# Fitting a nanobody to a sheet of mixed chemistry

How does a binder cover hydrophobic side chains without stranding the charges between them? That was the problem posed by the alanine, arginine and proline rich protein from Nocardia, whose strands carried both, beside a helix.

The target sequence was: MSLAVRGACARNAPRSSPTAQGFAEKAVRLVLEVADRRRPVDQLRAVAEPMVLAAIRTMLTQNLVPGSGLGSATLTRVRVTPDDAGAAEVFACYQRGPRTLALAGRVEFAKDRWRLVALRLF

The starting nanobody, our first incumbent, was: QLQLVESGGGLVQAGGSLRLSCTASGSTGIMGWFRQGPGKEREFVASINWSGSSTYYADSVKGRFTISRDNAKNTLYLQMNSLKSEDTAVYYCAALERSPNWWSIPHWGKGTRVTVSS

Folding the sequences together gives this model.
Amino acid sequence: MSLAVRGACARNAPRSSPTAQGFAEKAVRLVLEVADRRRPVDQLRAVAEPMVLAAIRTMLTQNLVPGSGLGSATLTRVRVTPDDAGAAEVFACYQRGPRTLALAGRVEFAKDRWRLVALRLF
Amino acid sequence: QLQLVESGGGLVQAGGSLRLSCTASGSTGIMGWFRQGPGKEREFVASINWSGSSTYYADSVKGRFTISRDNAKNTLYLQMNSLKSEDTAVYYCAALERSPNWWSIPHWGKGTRVTVSS
Repeated sequence: MSLAVRGACARNAPRSSPTAQGFAEKAVRLVLEVADRRRPVDQLRAVAEPMVLAAIRTMLTQNLVPGSGLGSATLTRVRVTPDDAGAAEVFACYQRGPRTLALAGRVEFAKDRWRLVALRLF
Repeated sequence: QLQLVESGGGLVQAGGSLRLSCTASGSTGIMGWFRQGPGKEREFVASINWSGSSTYYADSVKGRFTISRDNAKNTLYLQMNSLKSEDTAVYYCAALERSPNWWSIPHWGKGTRVTVSS
């Protein structure tokens, strides 16, 4: 695992279930790779609800991805905070060149799997 | 709709302290502080979730800055201690609404200027 831990976020993030944490790390990494145009947006179908996939497609089509001109995103830290049964708040930091950026989202467990049900890039 | 007003910026000598405030016009979810130094892009400083149970800090400020919130006053705080010249920036408050509409653009304040003199 080569996730860069250096950067803007502090290392007191893990306060969640490892299953939710592991899913969120995978999902956020995939979102960032898609936002970088390094993967097709349809690959998000495996982790995200259709509304999230559609929002990301719109951001790509309208060139609204924050910091898109600064190079690829490097994920530094993902924190998952349980919100209620079967759901959790996600907050993550990533770097694009010299810029530290953030995202927030929500994951929910239903039908024996986690799904990304909301996402906002800063 | 949602409005954020920062205050508390000013001129302070290195090693000094300053407390920033951000008052929101309505209920907020995750809130945070960002900053933009001279000739730099805006960068993340700190964030806090609704309950205050989860806080995050950029490595450059960890141990020196403390984020907190008072939900009764819809106010976010940043206590900045041991200030360095590198902390000179315009500091911006940001918030997400406590709403299932995650598609809206994040709300930003107009910023408050912090200048750290050596």

Everything said here about structure and binding came from computed predictions, not measurements. Numbering ran sequentially along each chain, without an antibody scheme, and every substitution was in the binder.

## I30Y and S54Y

We began with I30, which lay against target E89 and F91, and S54, which hydrogen-bonded to target T81. With tyrosine at both, predicted binding was weaker. The variant could not be placed reliably, so crowding by the rings was only a guess.

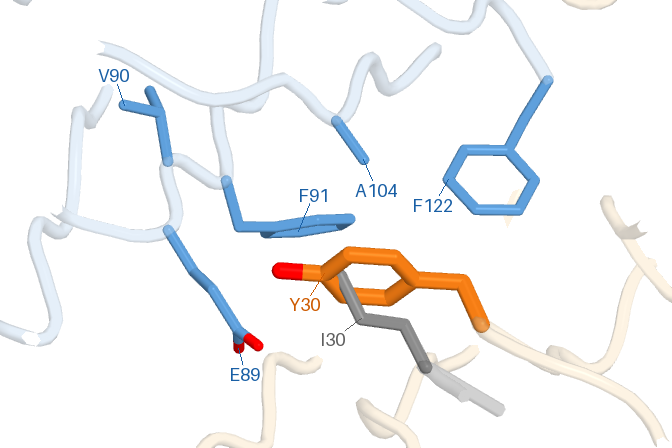
I30Y is shown near target E89 and F91, with the old side chain gray, the new one orange and target residues blue. Only one of the repeated predictions is pictured each time, with dashes for its possible hydrogen bonds; some don't hold up in repeat predictions, and the text doesn't count them.

## N49Y and S104K

N49 grazed target T81 and E89, while S104 hydrogen-bonded to target R120. This pair weakened predicted binding and left the geometry uncertain. Lysine may have been unwelcome beside a positively charged arginine.

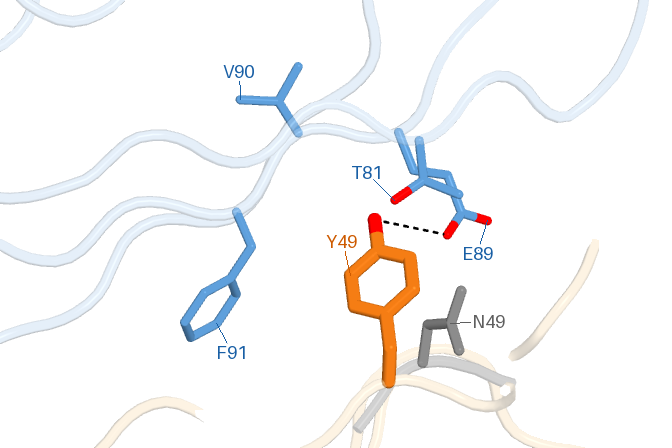
N49Y is shown with target T81, E89 and F91.

## L96K and S104I

L96 rested on target R120 and F122, and S104 had its hydrogen bonds to that same arginine. Predicted binding came out far weaker. No dependable structure emerged, but lysine plausibly brought repulsion, and isoleucine lacked serine's hydroxyl.

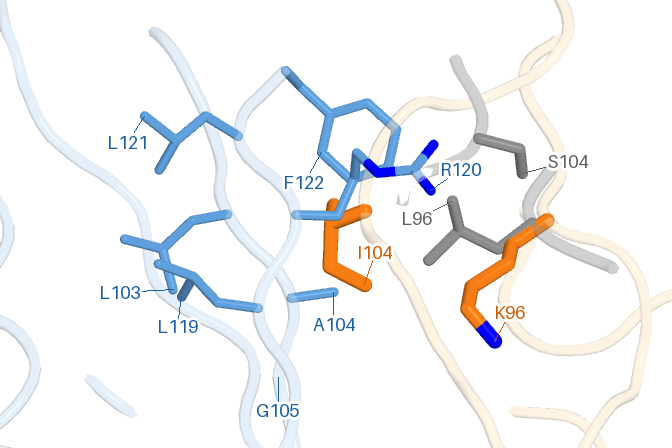
S104I and L96K are laid onto the earlier design's pose, near target R120 and F122.

## S54T and W102E

S54 bonded to target T81, while W102 covered target A104 and A118 and made a backbone hydrogen bond to R120. The result was weaker predicted binding. The new contacts were unresolved, though glutamate seemed a poor cover for nonpolar alanines.

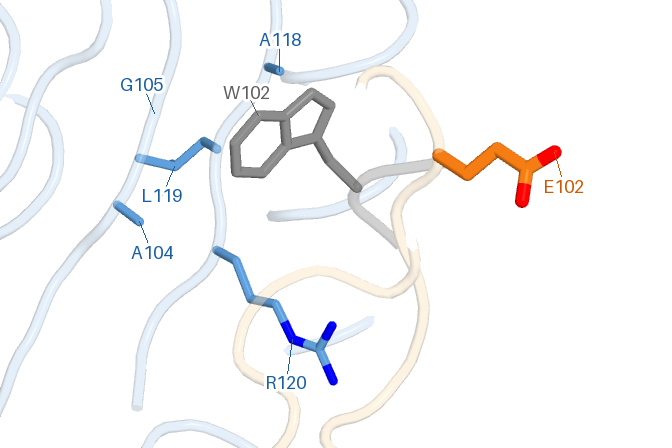
W102E is shown with target A104, A118 and R120.

## N49S and W103I

N49 lightly touched target T81 and E89, and W103 leaned on M51 and A55 in the target helix. Predicted binding was weaker, with no trustworthy placement. Perhaps isoleucine could not span the surface that tryptophan had covered.

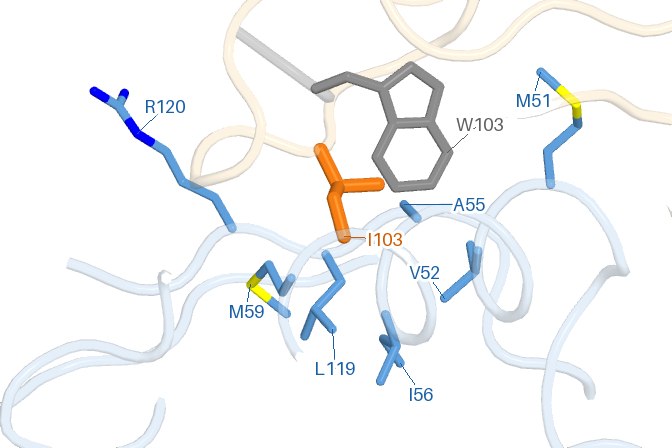
W103I is shown beside target M51 and A55.

## L96R and W103I

This step altered L96, on target R120 and F122, together with W103 on the helix. Predicted binding became far weaker, and the pose was uncertain. Since the previous step shared W103I, the larger loss hinted that arginine suited position 96 poorly.

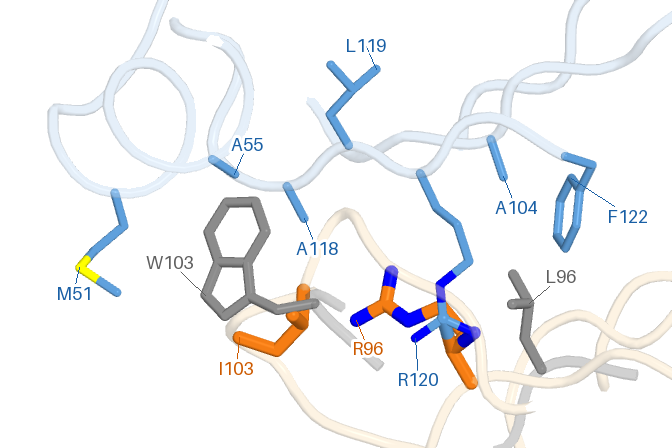
L96R and W103I are shown with target M51, A55, R120 and F122.

## W103V and P106A

W103 met the target helix, while P106 sat against target R120 and F122. Shrinking both gave weaker predicted binding. Lost nonpolar contact was a reasonable explanation, although no reliable model confirmed it.

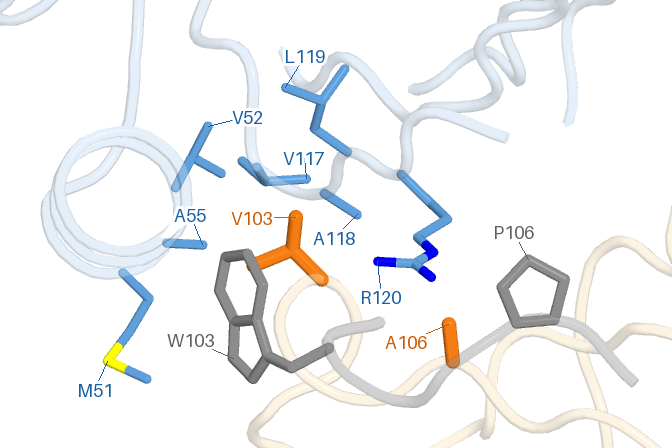
W103V and P106A are shown with target M51, A55 and R120.

## T55V and Y56P

T55 brushed target R79, and Y56 lay on target F91. Predicted binding weakened, so the starting design remained the incumbent. The new arrangement was unclear, but proline removed an aromatic ring and may have distorted the backbone.

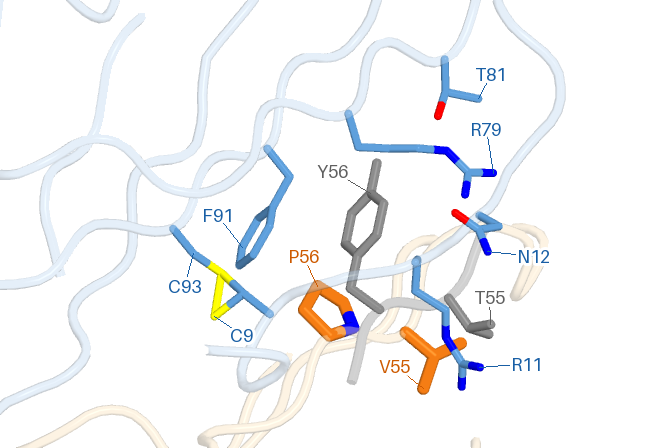
Y56P and T55V are shown near target R79, F91 and C93.

## W50G and S104G

W50 had no steady target partner, whereas S104 hydrogen-bonded to target R120. With two glycines, predicted binding was far stronger, and this variant became the incumbent.

G104 made a backbone-to-backbone hydrogen bond with target L121, G50 just reached target E89, and S54 lost its bond to target T81. Removing side chains may have let the nanobody settle differently against the sheet, though neither substitution could be credited alone.

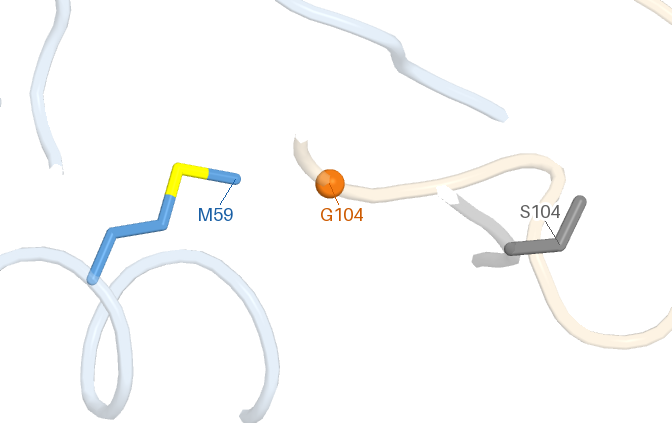
S104G is shown near target M59, with the old binder laid onto the new pose.

## R98E and W103L

In the new incumbent, R98 formed a salt bridge with target D83 while lying near the like charge of target R106. W103 touched target A55. This step left predicted binding far weaker and the contacts undetermined. Reversing the charge presumably sacrificed the salt bridge, and leucine offered the helix less surface.

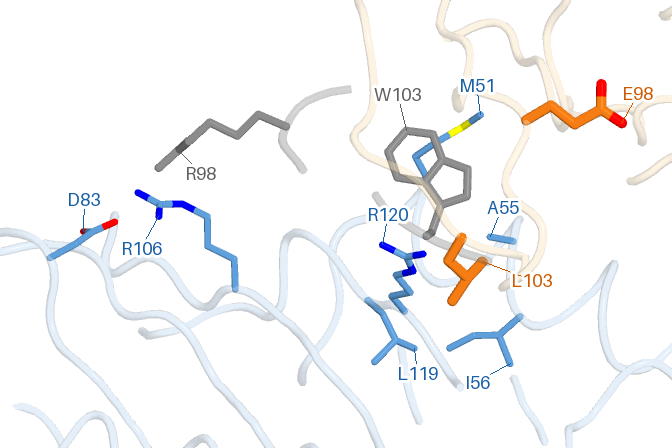
W103L and R98E are shown with target A55, D83 and R106.

## L96Y and I105P

L96 now sat on target A104 and G105, and I105 skimmed target M59, L64, R120 and L121. Far weaker predicted binding followed, without a credible pose. Tyrosine may have been too bulky, or proline too restrictive in this setting.

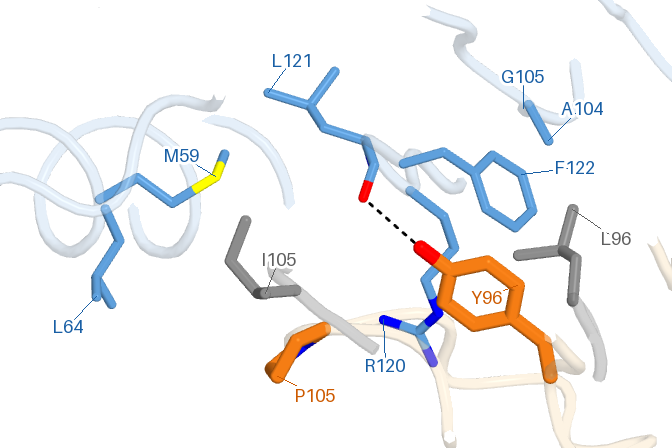
L96Y and I105P are shown with target M59, L64, A104 and G105.

## L96Q and G104I

L96 covered target A104 and G105, while binder G104 paired with the backbone of target L121. Predicted binding was far weaker. Without a firm structure, we could only infer that glutamine was too polar or that branched isoleucine obstructed the backbone's approach.

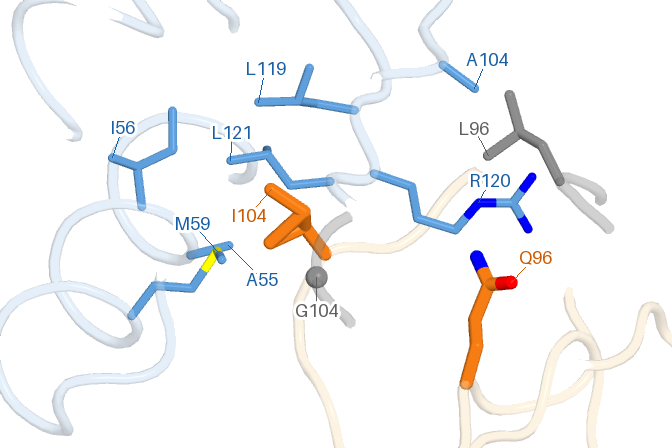
G104I and L96Q are shown with target A104, R120 and L121.

## N49S and N101Y

N49 made only glancing contact with target T81 and E89, and N101 had a backbone hydrogen bond to target R120. Predicted binding grew stronger, and both substitutions were carried forward.

S49 and S54 now nestled against target T81, although Y101 had no steady partner and binder R42 approached the like-charged target R99. The smaller serine may have allowed a closer fit. N49S had also appeared in a losing pair, so any benefit could be outweighed or depend on context.

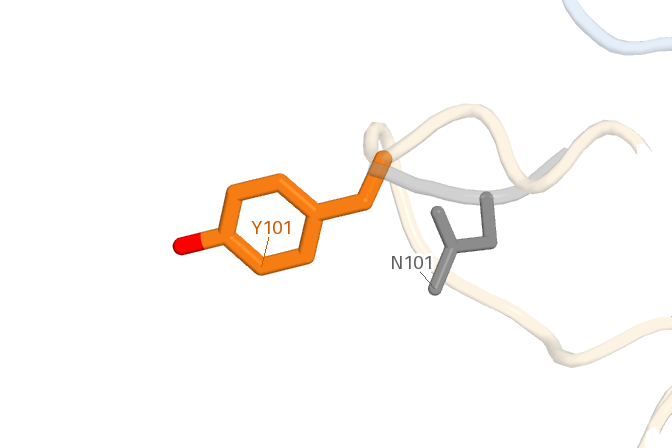
N101Y is shown with the old binder laid onto the new pose and no target residue close enough to draw.

## S47Q and A95S

S47 pressed on target F91, and A95 made a backbone hydrogen bond to target R120. Here predicted binding turned far weaker. The complex could not be modelled confidently, but glutamine might have overfilled the space beside the target's ring.

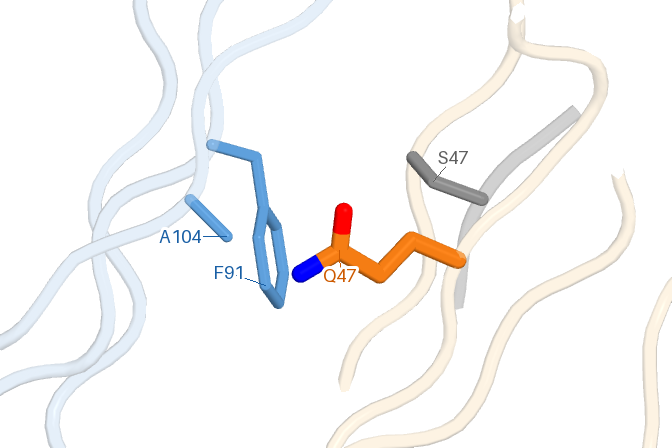
S47Q is shown with target F91 and A104.

## L96V and I105P

L96 still lay on target A104 and G105, while I105 now rested against target M59 and L64. Predicted binding was far stronger, giving us a new incumbent.

V96 met target F122, and P105 only brushed target R120. Nearby, binder P100 gained contact with target R106, and Y101 both touched and hydrogen-bonded to target E108. Binder R42 no longer lay close to the charge of target R99, while I30 lost target A104 and R98 lost its salt bridge.

The loop had apparently rearranged. Since I105P had fared badly alongside L96Y, a compact residue at 96 looked important, although the incumbent had also changed between those steps.

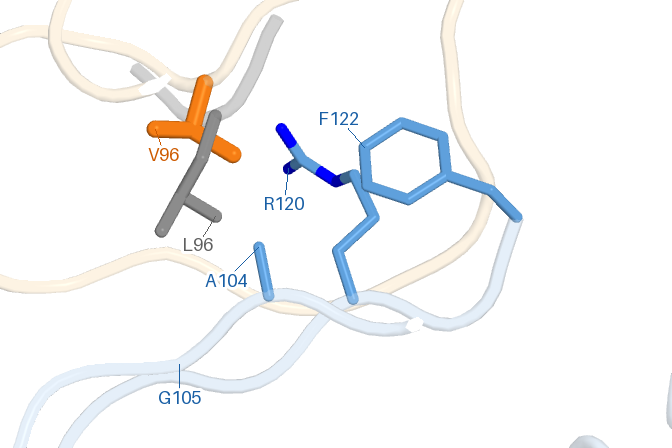
L96V is shown with target A104, G105, R120 and F122.

## G50D and E97D

G50 made a backbone hydrogen bond to target E89, and E97 formed a salt bridge with target R120. With aspartate at both, predicted binding was far weaker, and the incumbent stood.

Both interactions survived, but D50 put a negative charge beside target E89. Binder Y101 lost target V117, and W102 lost both target A104 and its backbone pairing with L119. Repulsion, or a shorter salt bridge tugging on the loop, could have been responsible.

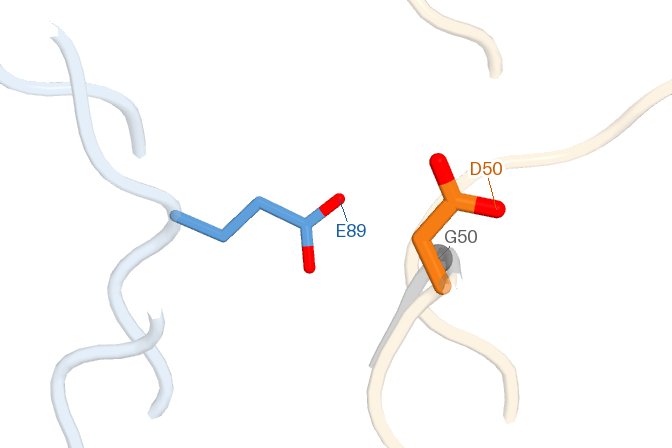
G50D is shown beside target E89.

## What this target wanted

The best design carried N49S, W50G, L96V, N101Y, S104G and I105P. Its interface was modelled confidently, and its predicted binding was far stronger than the starting design's.

Its sequence was: QLQLVESGGGLVQAGGSLRLSCTASGSTGIMGWFRQGPGKEREFVASISGSGSSTYYADSVKGRFTISRDNAKNTLYLQMNSLKSEDTAVYYCAAVERSPYWWGPPHWGKGTRVTVSS

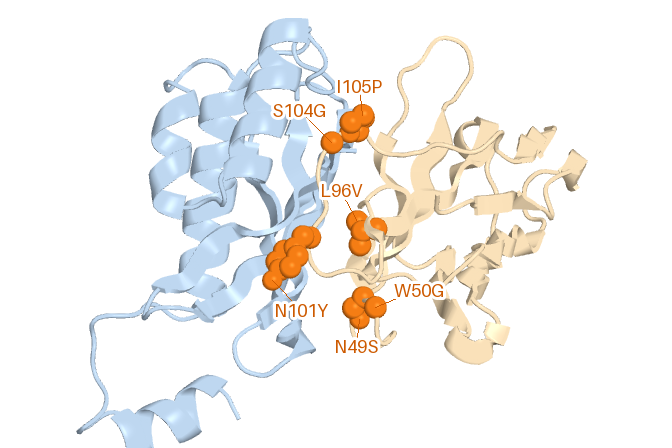
The final complex is shown with the target pale blue, the binder pale orange and side chains that differ from the start as orange spheres.

The predictions favored nonpolar cover for the target's rings: binder I30, F44 and Y56 on F91, and binder F34, V96, P106 and W108 on F122. They also favored keeping large aromatics, with W102 on the target sheet and W103 on its helix. Backbone hydrogen bonds joined binder F44 and W102 to target T100 and L119, while binder E41 and E97 answered the charges of target R99 and R120.

Elsewhere they favored small residues at binder 47 and 49, glycine at 50 and 104, and a loop combining V96, Y101 and P105. They disfavored charged, polar or bulky replacements at 96, larger residues at 104, smaller ones at 103, and an acid beside target E89. Because substitutions always came in pairs, each single-position preference remained an inference.